# Designing a nanobody against a Flexistipes DUF2325 domain-containing protein

Target sequence: MNVYILGGLKRLEKEYKKVGRKHGCKTRVLNTHCTNCNKCLKDSDAVIFMVDNASHKMVQSAKQTCKKNNIPMIFTDKASVNSLDSLISCMASRKNNPAACSI

Starting nanobody, numbered sequentially rather than by an antibody scheme: QVQLVESGGGLVQAGGSLRLSCAASGNIDNILSEGWYRQTPGSQRELVATITTAPKNAAGNTNYVDSVKGRFTISGDNAKNTVYLQMSSLKPEDTAVYYCNLLRYNASSGGLYDYWGQGTQVTVSS

The predicted pose of the binder on its target:
Amino acid sequence: MNVYILGGLKRLEKEYKKVGRKHGCKTRVLNTHCTNCNKCLKDSDAVIFMVDNASHKMVQSAKQTCKKNNIPMIFTDKASVNSLDSLISCMASRKNNPAACSI
Amino acid sequence: QVQLVESGGGLVQAGGSLRLSCAASGNIDNILSEGWYRQTPGSQRELVATITTAPKNAAGNTNYVDSVKGRFTISGDNAKNTVYLQMSSLKPEDTAVYYCNLLRYNASSGGLYDYWGQGTQVTVSS
């Protein structure tokens, strides 16, 4: 599963990728400046928008690309590793127990 | 707030088929997964089938309890904000109240929230 993170904190990029690998996801982080985002996003299975840490122009361009290509979009005001861990875990699979993802 | 409305339950003979529908409305952005659970009196709610937001194809993002594999199929219609459970080759053991579930991510709190429908009765007679 290819998950793209748009925005986020540059100092946490390694940690974001570790969380992705933990859940069997190939993770790519697109920070504040992205050229050719449209080509990158077309191959993604989902995009996580860390909106407080991304430019408005970048967010709007990526939203348009995701809509055009029917790519799932998740928006978050959070940029923490723990928040991302919860998100990716539930995007990758849902466990038999509903409480496993509802914390 | 999210509202889930199930339909399509009822009484059916063993070997028959039913299609359950769950329409979602309200704050339906940031959905991480949707699914169907079932419950009999005196038991805990059991996962039947789930579908997650990623990947793009249903085979990569679906999960089934072993007892329904090959008989039940979960699918979604994004244009209608509706998820379906196609049930085939029904058995008396499938008799239960079926609940639709939606897992949503709250962008501001970072919390994960389950939403449930009211339930729909499925009764399979021998």

All structures here are predicted, and every verdict on binding is computed from them, not measured.

## The binder's loops along the target's strand

With the starting design as the reference, what comes of changing the binder's isoleucine 31 to phenylalanine? Predicted binding is far weaker. Ile31, in CDR1, only grazes target Ile74, yet the variant cannot be placed reliably. So faint a contact does not explain the loss.

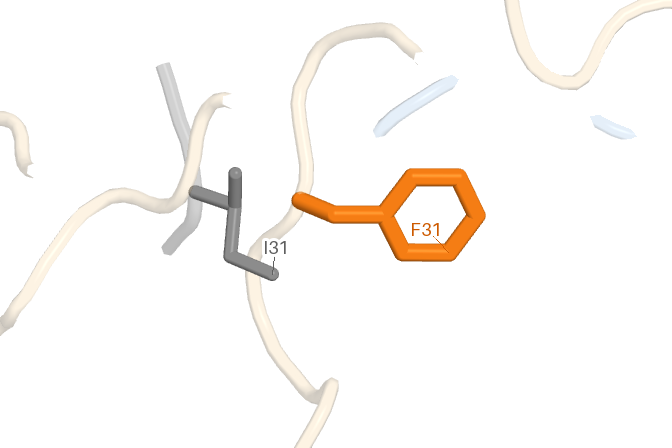
Isoleucine 31 to phenylalanine, with no target residue near enough to draw; close-ups show old side chains gray, new ones orange and target residues blue. Each close-up shows one of several predicted models, with close polar atoms joined by dashes; the text goes by what most predictions agree on, which may be fewer bonds.

What about serine 109 to methionine, in CDR3? Predicted binding falls sharply, and no dependable complex emerges. Ser109 merely brushes target Lys78, so the cause is unclear.

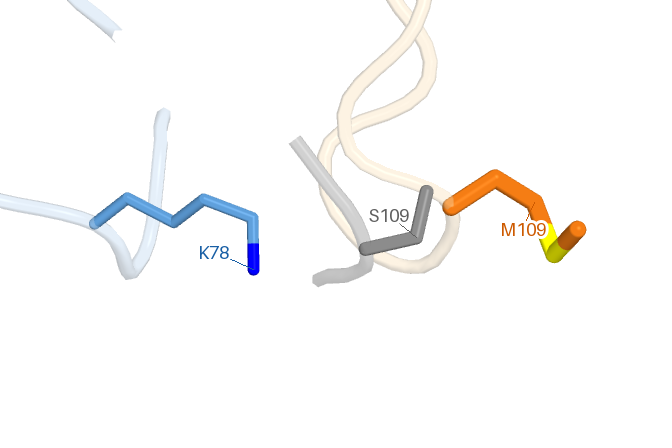
Serine 109 to methionine, beside target Lys78.

How does asparagine 30 to threonine fare alongside threonine 50 to aspartate? The pair is predicted to bind much more weakly, in an uncertain orientation. In the reference, Asn30 lies against target Ile74 and Phe75 and hydrogen-bonds to the Phe75 backbone, while Thr50 touches target Arg94. Threonine may be too short for that bond, but either edit could be responsible.

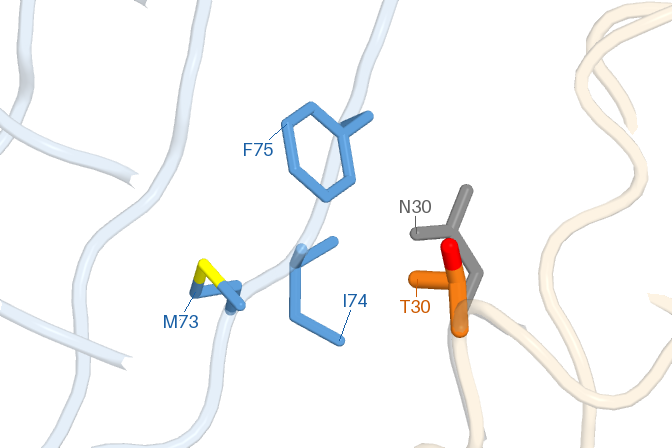
Asparagine 30 to threonine, overlaid on the earlier pose, with target Met73, Ile74 and Phe75.

What happens with lysine 56 to isoleucine plus tyrosine 105 to glycine? Predicted binding is far weaker, with no reliable placement. Lys56 had bonded to the backbone of target Lys42. Tyr105 had covered target Thr76 and Leu87 and hydrogen-bonded to Thr76 and Ser83, and glycine has no side chain for either job.

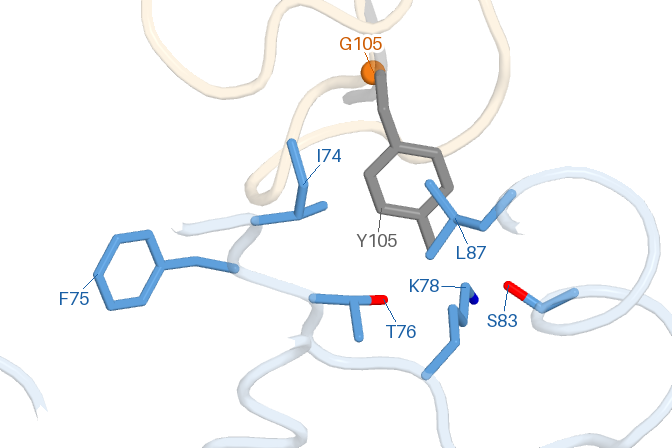
Tyrosine 105 to glycine, overlaid on the earlier pose, near target Thr76, Ser83 and Leu87.

And tyrosine 105 to methionine on its own? Much weaker binding is predicted, again without a settled arrangement. Methionine is hydrophobic but lacks the ring and hydroxyl, which suggests that this site needs tyrosine's shape, its hydrogen bonding or both.

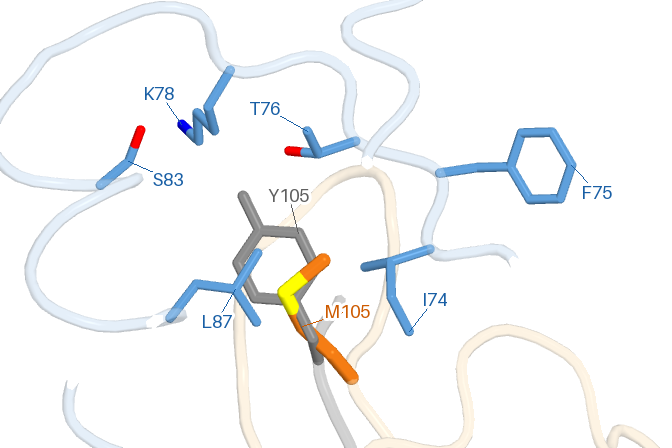
Tyrosine 105 to methionine, near target Thr76, Ser83 and Leu87.

Where do asparagine 30 to histidine and tyrosine 105 to alanine lead? They give far weaker predicted binding and an unreliable model. Both original residues hydrogen-bond to the target's strand around Phe75 and Thr76. Losing the tyrosine might suffice, so histidine cannot be judged separately.

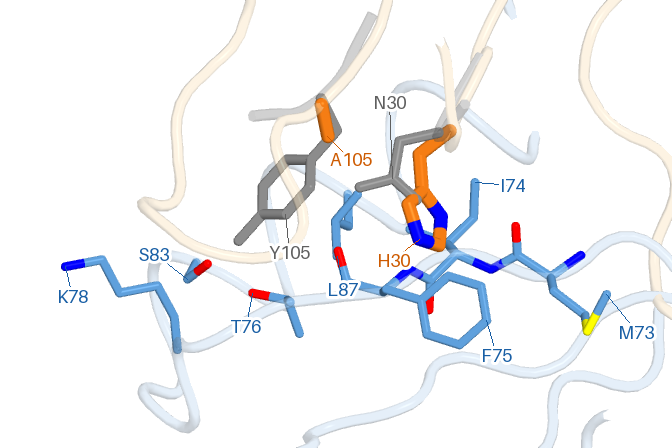
Asparagine 30 to histidine and tyrosine 105 to alanine, overlaid on the earlier pose, along target Met73 to Thr76.

## CDR2, CDR3 and the target's helix

What does proline 55 to phenylalanine do in CDR2? Predicted binding is stronger, and this design becomes the reference. Proline touched only target Asp45, whereas phenylalanine also reaches Met1, Ala46, Met91 and Ala92. Covering this largely nonpolar patch probably accounts for the gain. Nearby, binder Ala54 meets target Met91, and binder Lys56 forms a backbone bond with target Asp45.

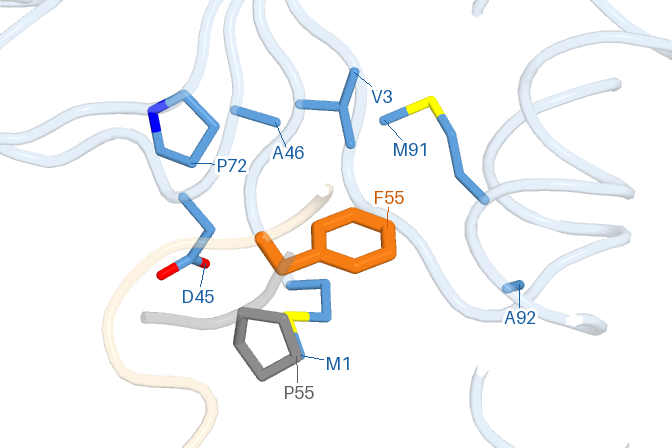
Proline 55 to phenylalanine, among target Met1, Asp45, Ala46, Met91 and Ala92.

How do serine 33 to aspartate and serine 108 to aspartate work together? Predicted binding drops steeply. Asp33 turns a faint contact with target Arg94 into a salt bridge. However, Ser108 had hydrogen-bonded to target Asp77 and Lys78, and Asp108 instead puts a negative charge beside Asp77. Repulsion plausibly outweighs the new bridge, though neither edit is tested alone.

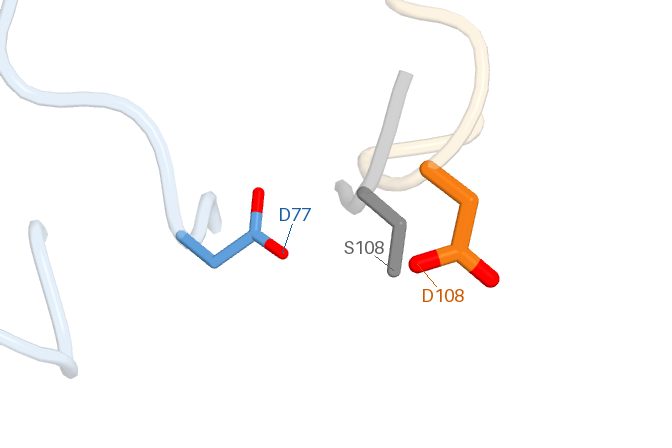
Serine 108 to aspartate, beside target Asp77.

What follows from leucine 112 to phenylalanine, in CDR3? The result is stronger predicted binding and a new reference. Leucine rested on target Cys90 and Cys101, and the ring keeps both while extending to Ser86 and Leu87. A broader hydrophobic face seems to suit this helix.

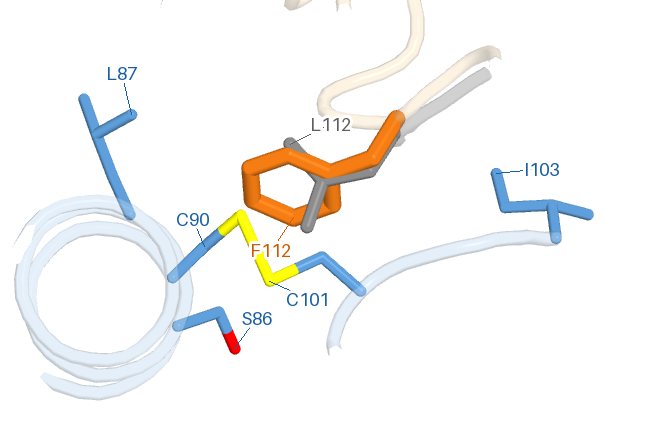
Leucine 112 to phenylalanine, with target Ser86, Leu87, Cys90 and Cys101.

What if leucine 103 to tyrosine is combined with aspartate 114 to proline? Predicted binding is about the same, so the reference stays. Leu103 lay against target Arg94, while Tyr103 meets Pro98 and Ser102. Proline gives up Asp114's salt bridge to target Arg94 and hydrogen bond to Ser102. Either those bonds matter little or the tyrosine compensates.

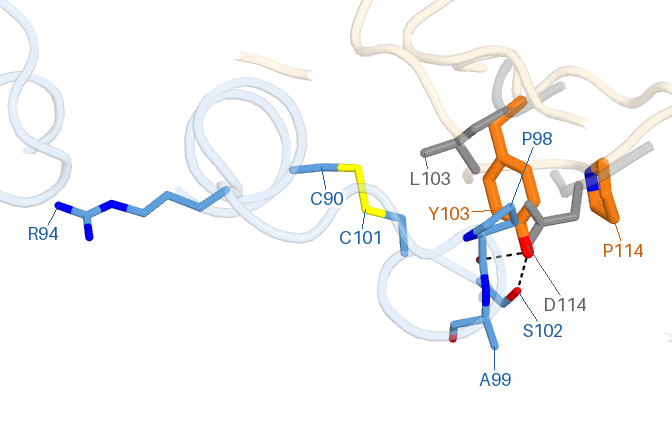
Leucine 103 to tyrosine and aspartate 114 to proline, near target Arg94, Pro98 and Ser102.

How does the design respond to asparagine 30 to phenylalanine with tyrosine 113 to arginine? It is predicted to bind far more weakly and finds no trustworthy position. Phenylalanine cannot make Asn30's side-chain bond to the target's Phe75 backbone, and arginine replaces a ring that touched target Ile103. Either could be costly.

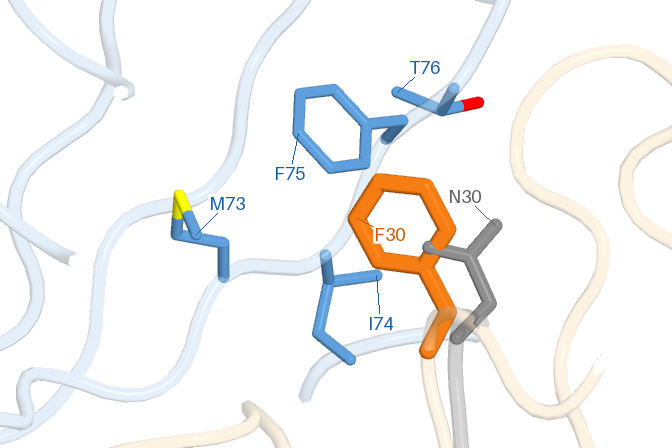
Asparagine 30 to phenylalanine, overlaid on the earlier pose, beside target Met73 to Thr76.

Does threonine 53 to isoleucine make a difference? Predicted binding is essentially unchanged, and the edit is not kept. Both side chains only skim target Pro72, so the extra hydrophobic surface apparently has little to cover.

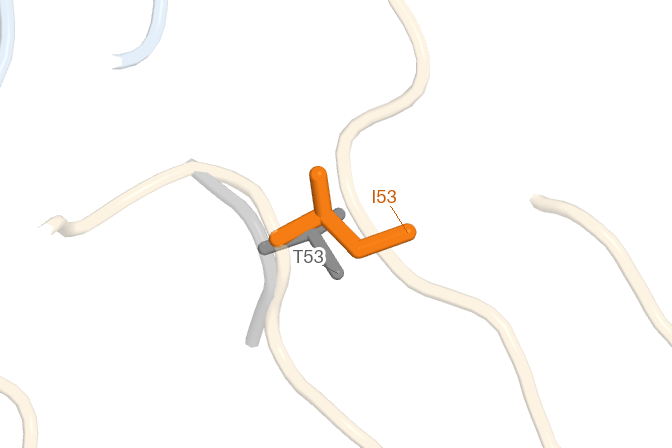
Threonine 53 to isoleucine, with no target residue near enough to draw.

## Around the target's Asp77, Arg94 and Ile74

What do leucine 103 to phenylalanine and alanine 107 to glycine bring? Predicted binding strengthens, and both enter the reference. Phe103 retains target Arg94 and picks up Cys101, which binder Phe112 releases. Gly107 keeps the backbone bond to target Asp77 and trades alanine's contact with Thr76 for a backbone hydrogen bond. Glycine may let the loop sit closer, but the credit cannot be divided.

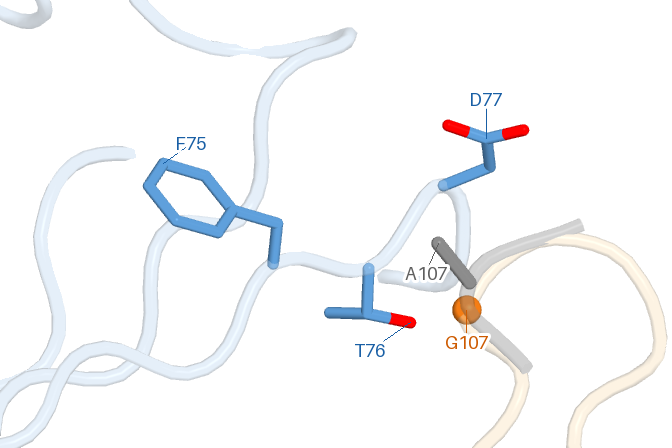
Alanine 107 to glycine, beside target Phe75, Thr76 and Asp77.

What results from asparagine 30 to phenylalanine together with tyrosine 105 to asparagine? Predicted binding is much weaker. The binder shifts, with Phe30 against target Met73 and Phe75, and Asn105 taking over the bond to the Phe75 backbone. Tyr105's contacts with target Thr76 and Leu87 vanish, as do the bonds from binder Gly107 and Ser108 to target Asp77. CDR3 appears to have slipped from its mooring.

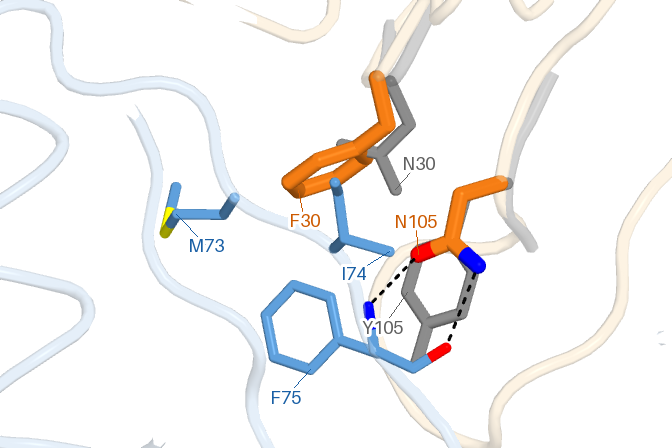
Asparagine 30 to phenylalanine and tyrosine 105 to asparagine, with the old binder overlaid on the new pose, beside target Met73, Ile74 and Phe75.

How about threonine 52 to leucine with serine 108 to arginine? Stronger binding is predicted, making this the reference. Thr52 touched target Lys95, and leucine reaches Arg94 too, plausibly along the nonpolar stems of those side chains. Arg108 replaces serine's hydrogen bond to target Asp77 with a salt bridge and keeps the backbone bond to Lys78. The pair gains even though binder Asp114 loses its bridge to target Arg94.

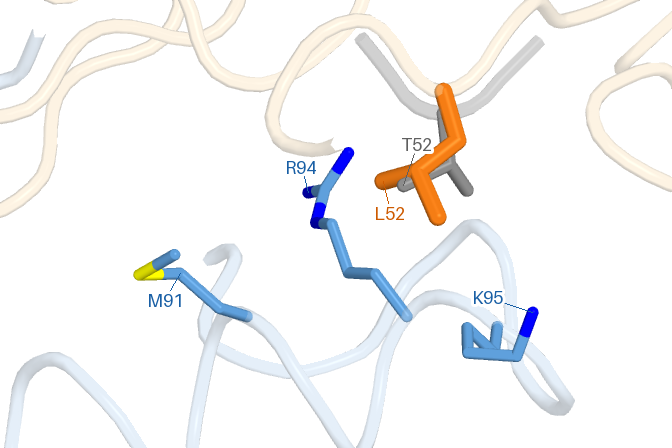
Threonine 52 to leucine, with target Met91, Arg94 and Lys95.

What is the effect of arginine 108 to phenylalanine plus serine 109 to aspartate? Predicted binding holds about level, and the reference stands. Phe108 gives up arginine's bonds and only brushes target Asp77 and Lys78, while Asp109 stays as distant from Lys78 as serine was. The salt bridge thus seems dispensable, unless Asp109 compensates in a way the contacts do not show.

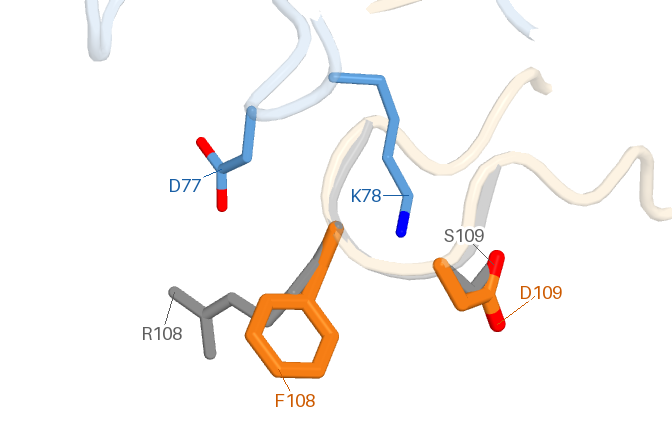
Arginine 108 to phenylalanine and serine 109 to aspartate, near target Asp77 and Lys78.

What do tyrosine 105 to methionine and phenylalanine 112 to methionine do jointly? They leave predicted binding far weaker. Met105 keeps target Leu87 but loses Ile74 and Thr76, hydrogen bond included. Met112 holds target Leu87 and Cys90 but not Ser86. Flexible chains seem to cover this surface less well than rings, and the earlier single edit points to position 105.

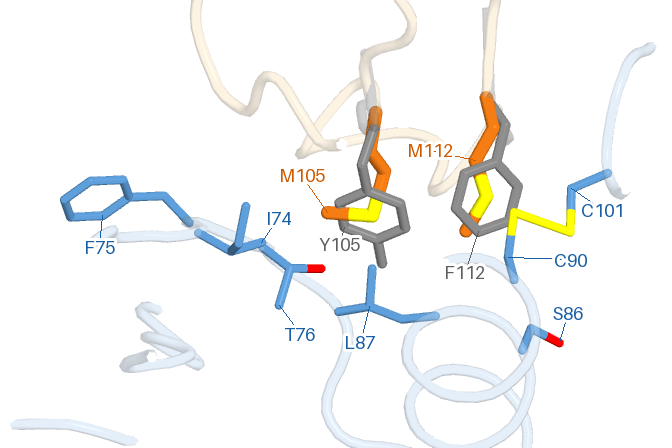
Tyrosine 105 and phenylalanine 112 each changed to methionine, near target Ile74, Thr76, Ser86, Leu87 and Cys90.

What happens in CDR1 with leucine 32 to tryptophan? Predicted binding is weaker, so the edit is dropped. Leucine sat against target Ile74, whereas tryptophan reaches Met1, Ala46, Pro72 and Met91 and bonds to the Met91 backbone. Meanwhile, binder Ser33 and Leu52 lose target Arg94, and binder Thr50 loses target Pro98. The bulky ring may gain its contacts at its neighbours' expense.

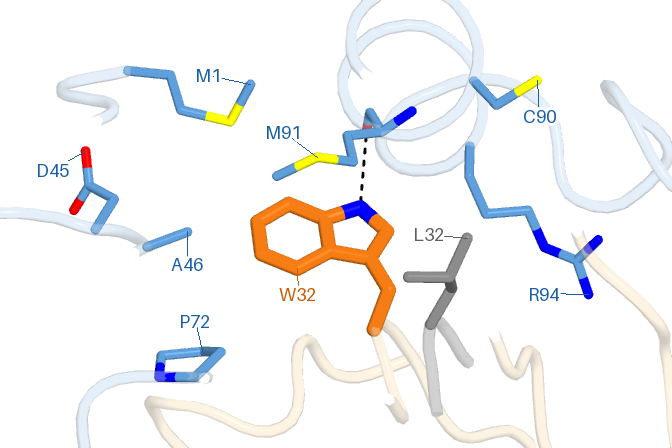
Leucine 32 to tryptophan, among target Met1, Ala46, Pro72, Met91 and Arg94.

## What the target wants from a binder

The best design carries Leu52, Phe55, Phe103, Gly107, Arg108 and Phe112, and its predicted binding is far stronger than the starting design's.

Its sequence: QVQLVESGGGLVQAGGSLRLSCAASGNIDNILSEGWYRQTPGSQRELVATILTAFKNAAGNTNYVDSVKGRFTISGDNAKNTVYLQMSSLKPEDTAVYYCNLFRYNGRSGGFYDYWGQGTQVTVSS

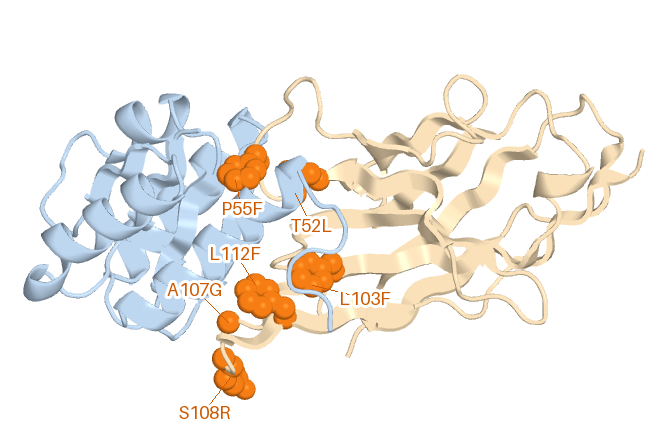
The final complex, with the target pale blue, the binder pale orange and side chains that differ from the start as orange spheres.

The predictions favor keeping the binder's Tyr105, whose ring spans target Ile74, Thr76 and Leu87 and whose hydroxyl can hydrogen-bond. They also favor Asn30 for its bond to the target's strand, although it was never changed alone.

The clearest predicted gains come from phenylalanine on nonpolar surfaces: binder position 55 against target Met1 and Met91, and 112 against target Leu87 and Cys90. Phe103 with Gly107, and Leu52 with Arg108, are supported only as pairs. Together they cover target Arg94 and bond to the stretch from Thr76 to Lys78.

In the binder, the predictions argue against replacing Tyr105, putting a negative charge at 108 beside target Asp77, or introducing Phe31, Trp32 or Met109. Extra bulk appears to help where it covers available nonpolar surface and leaves the main anchors in place.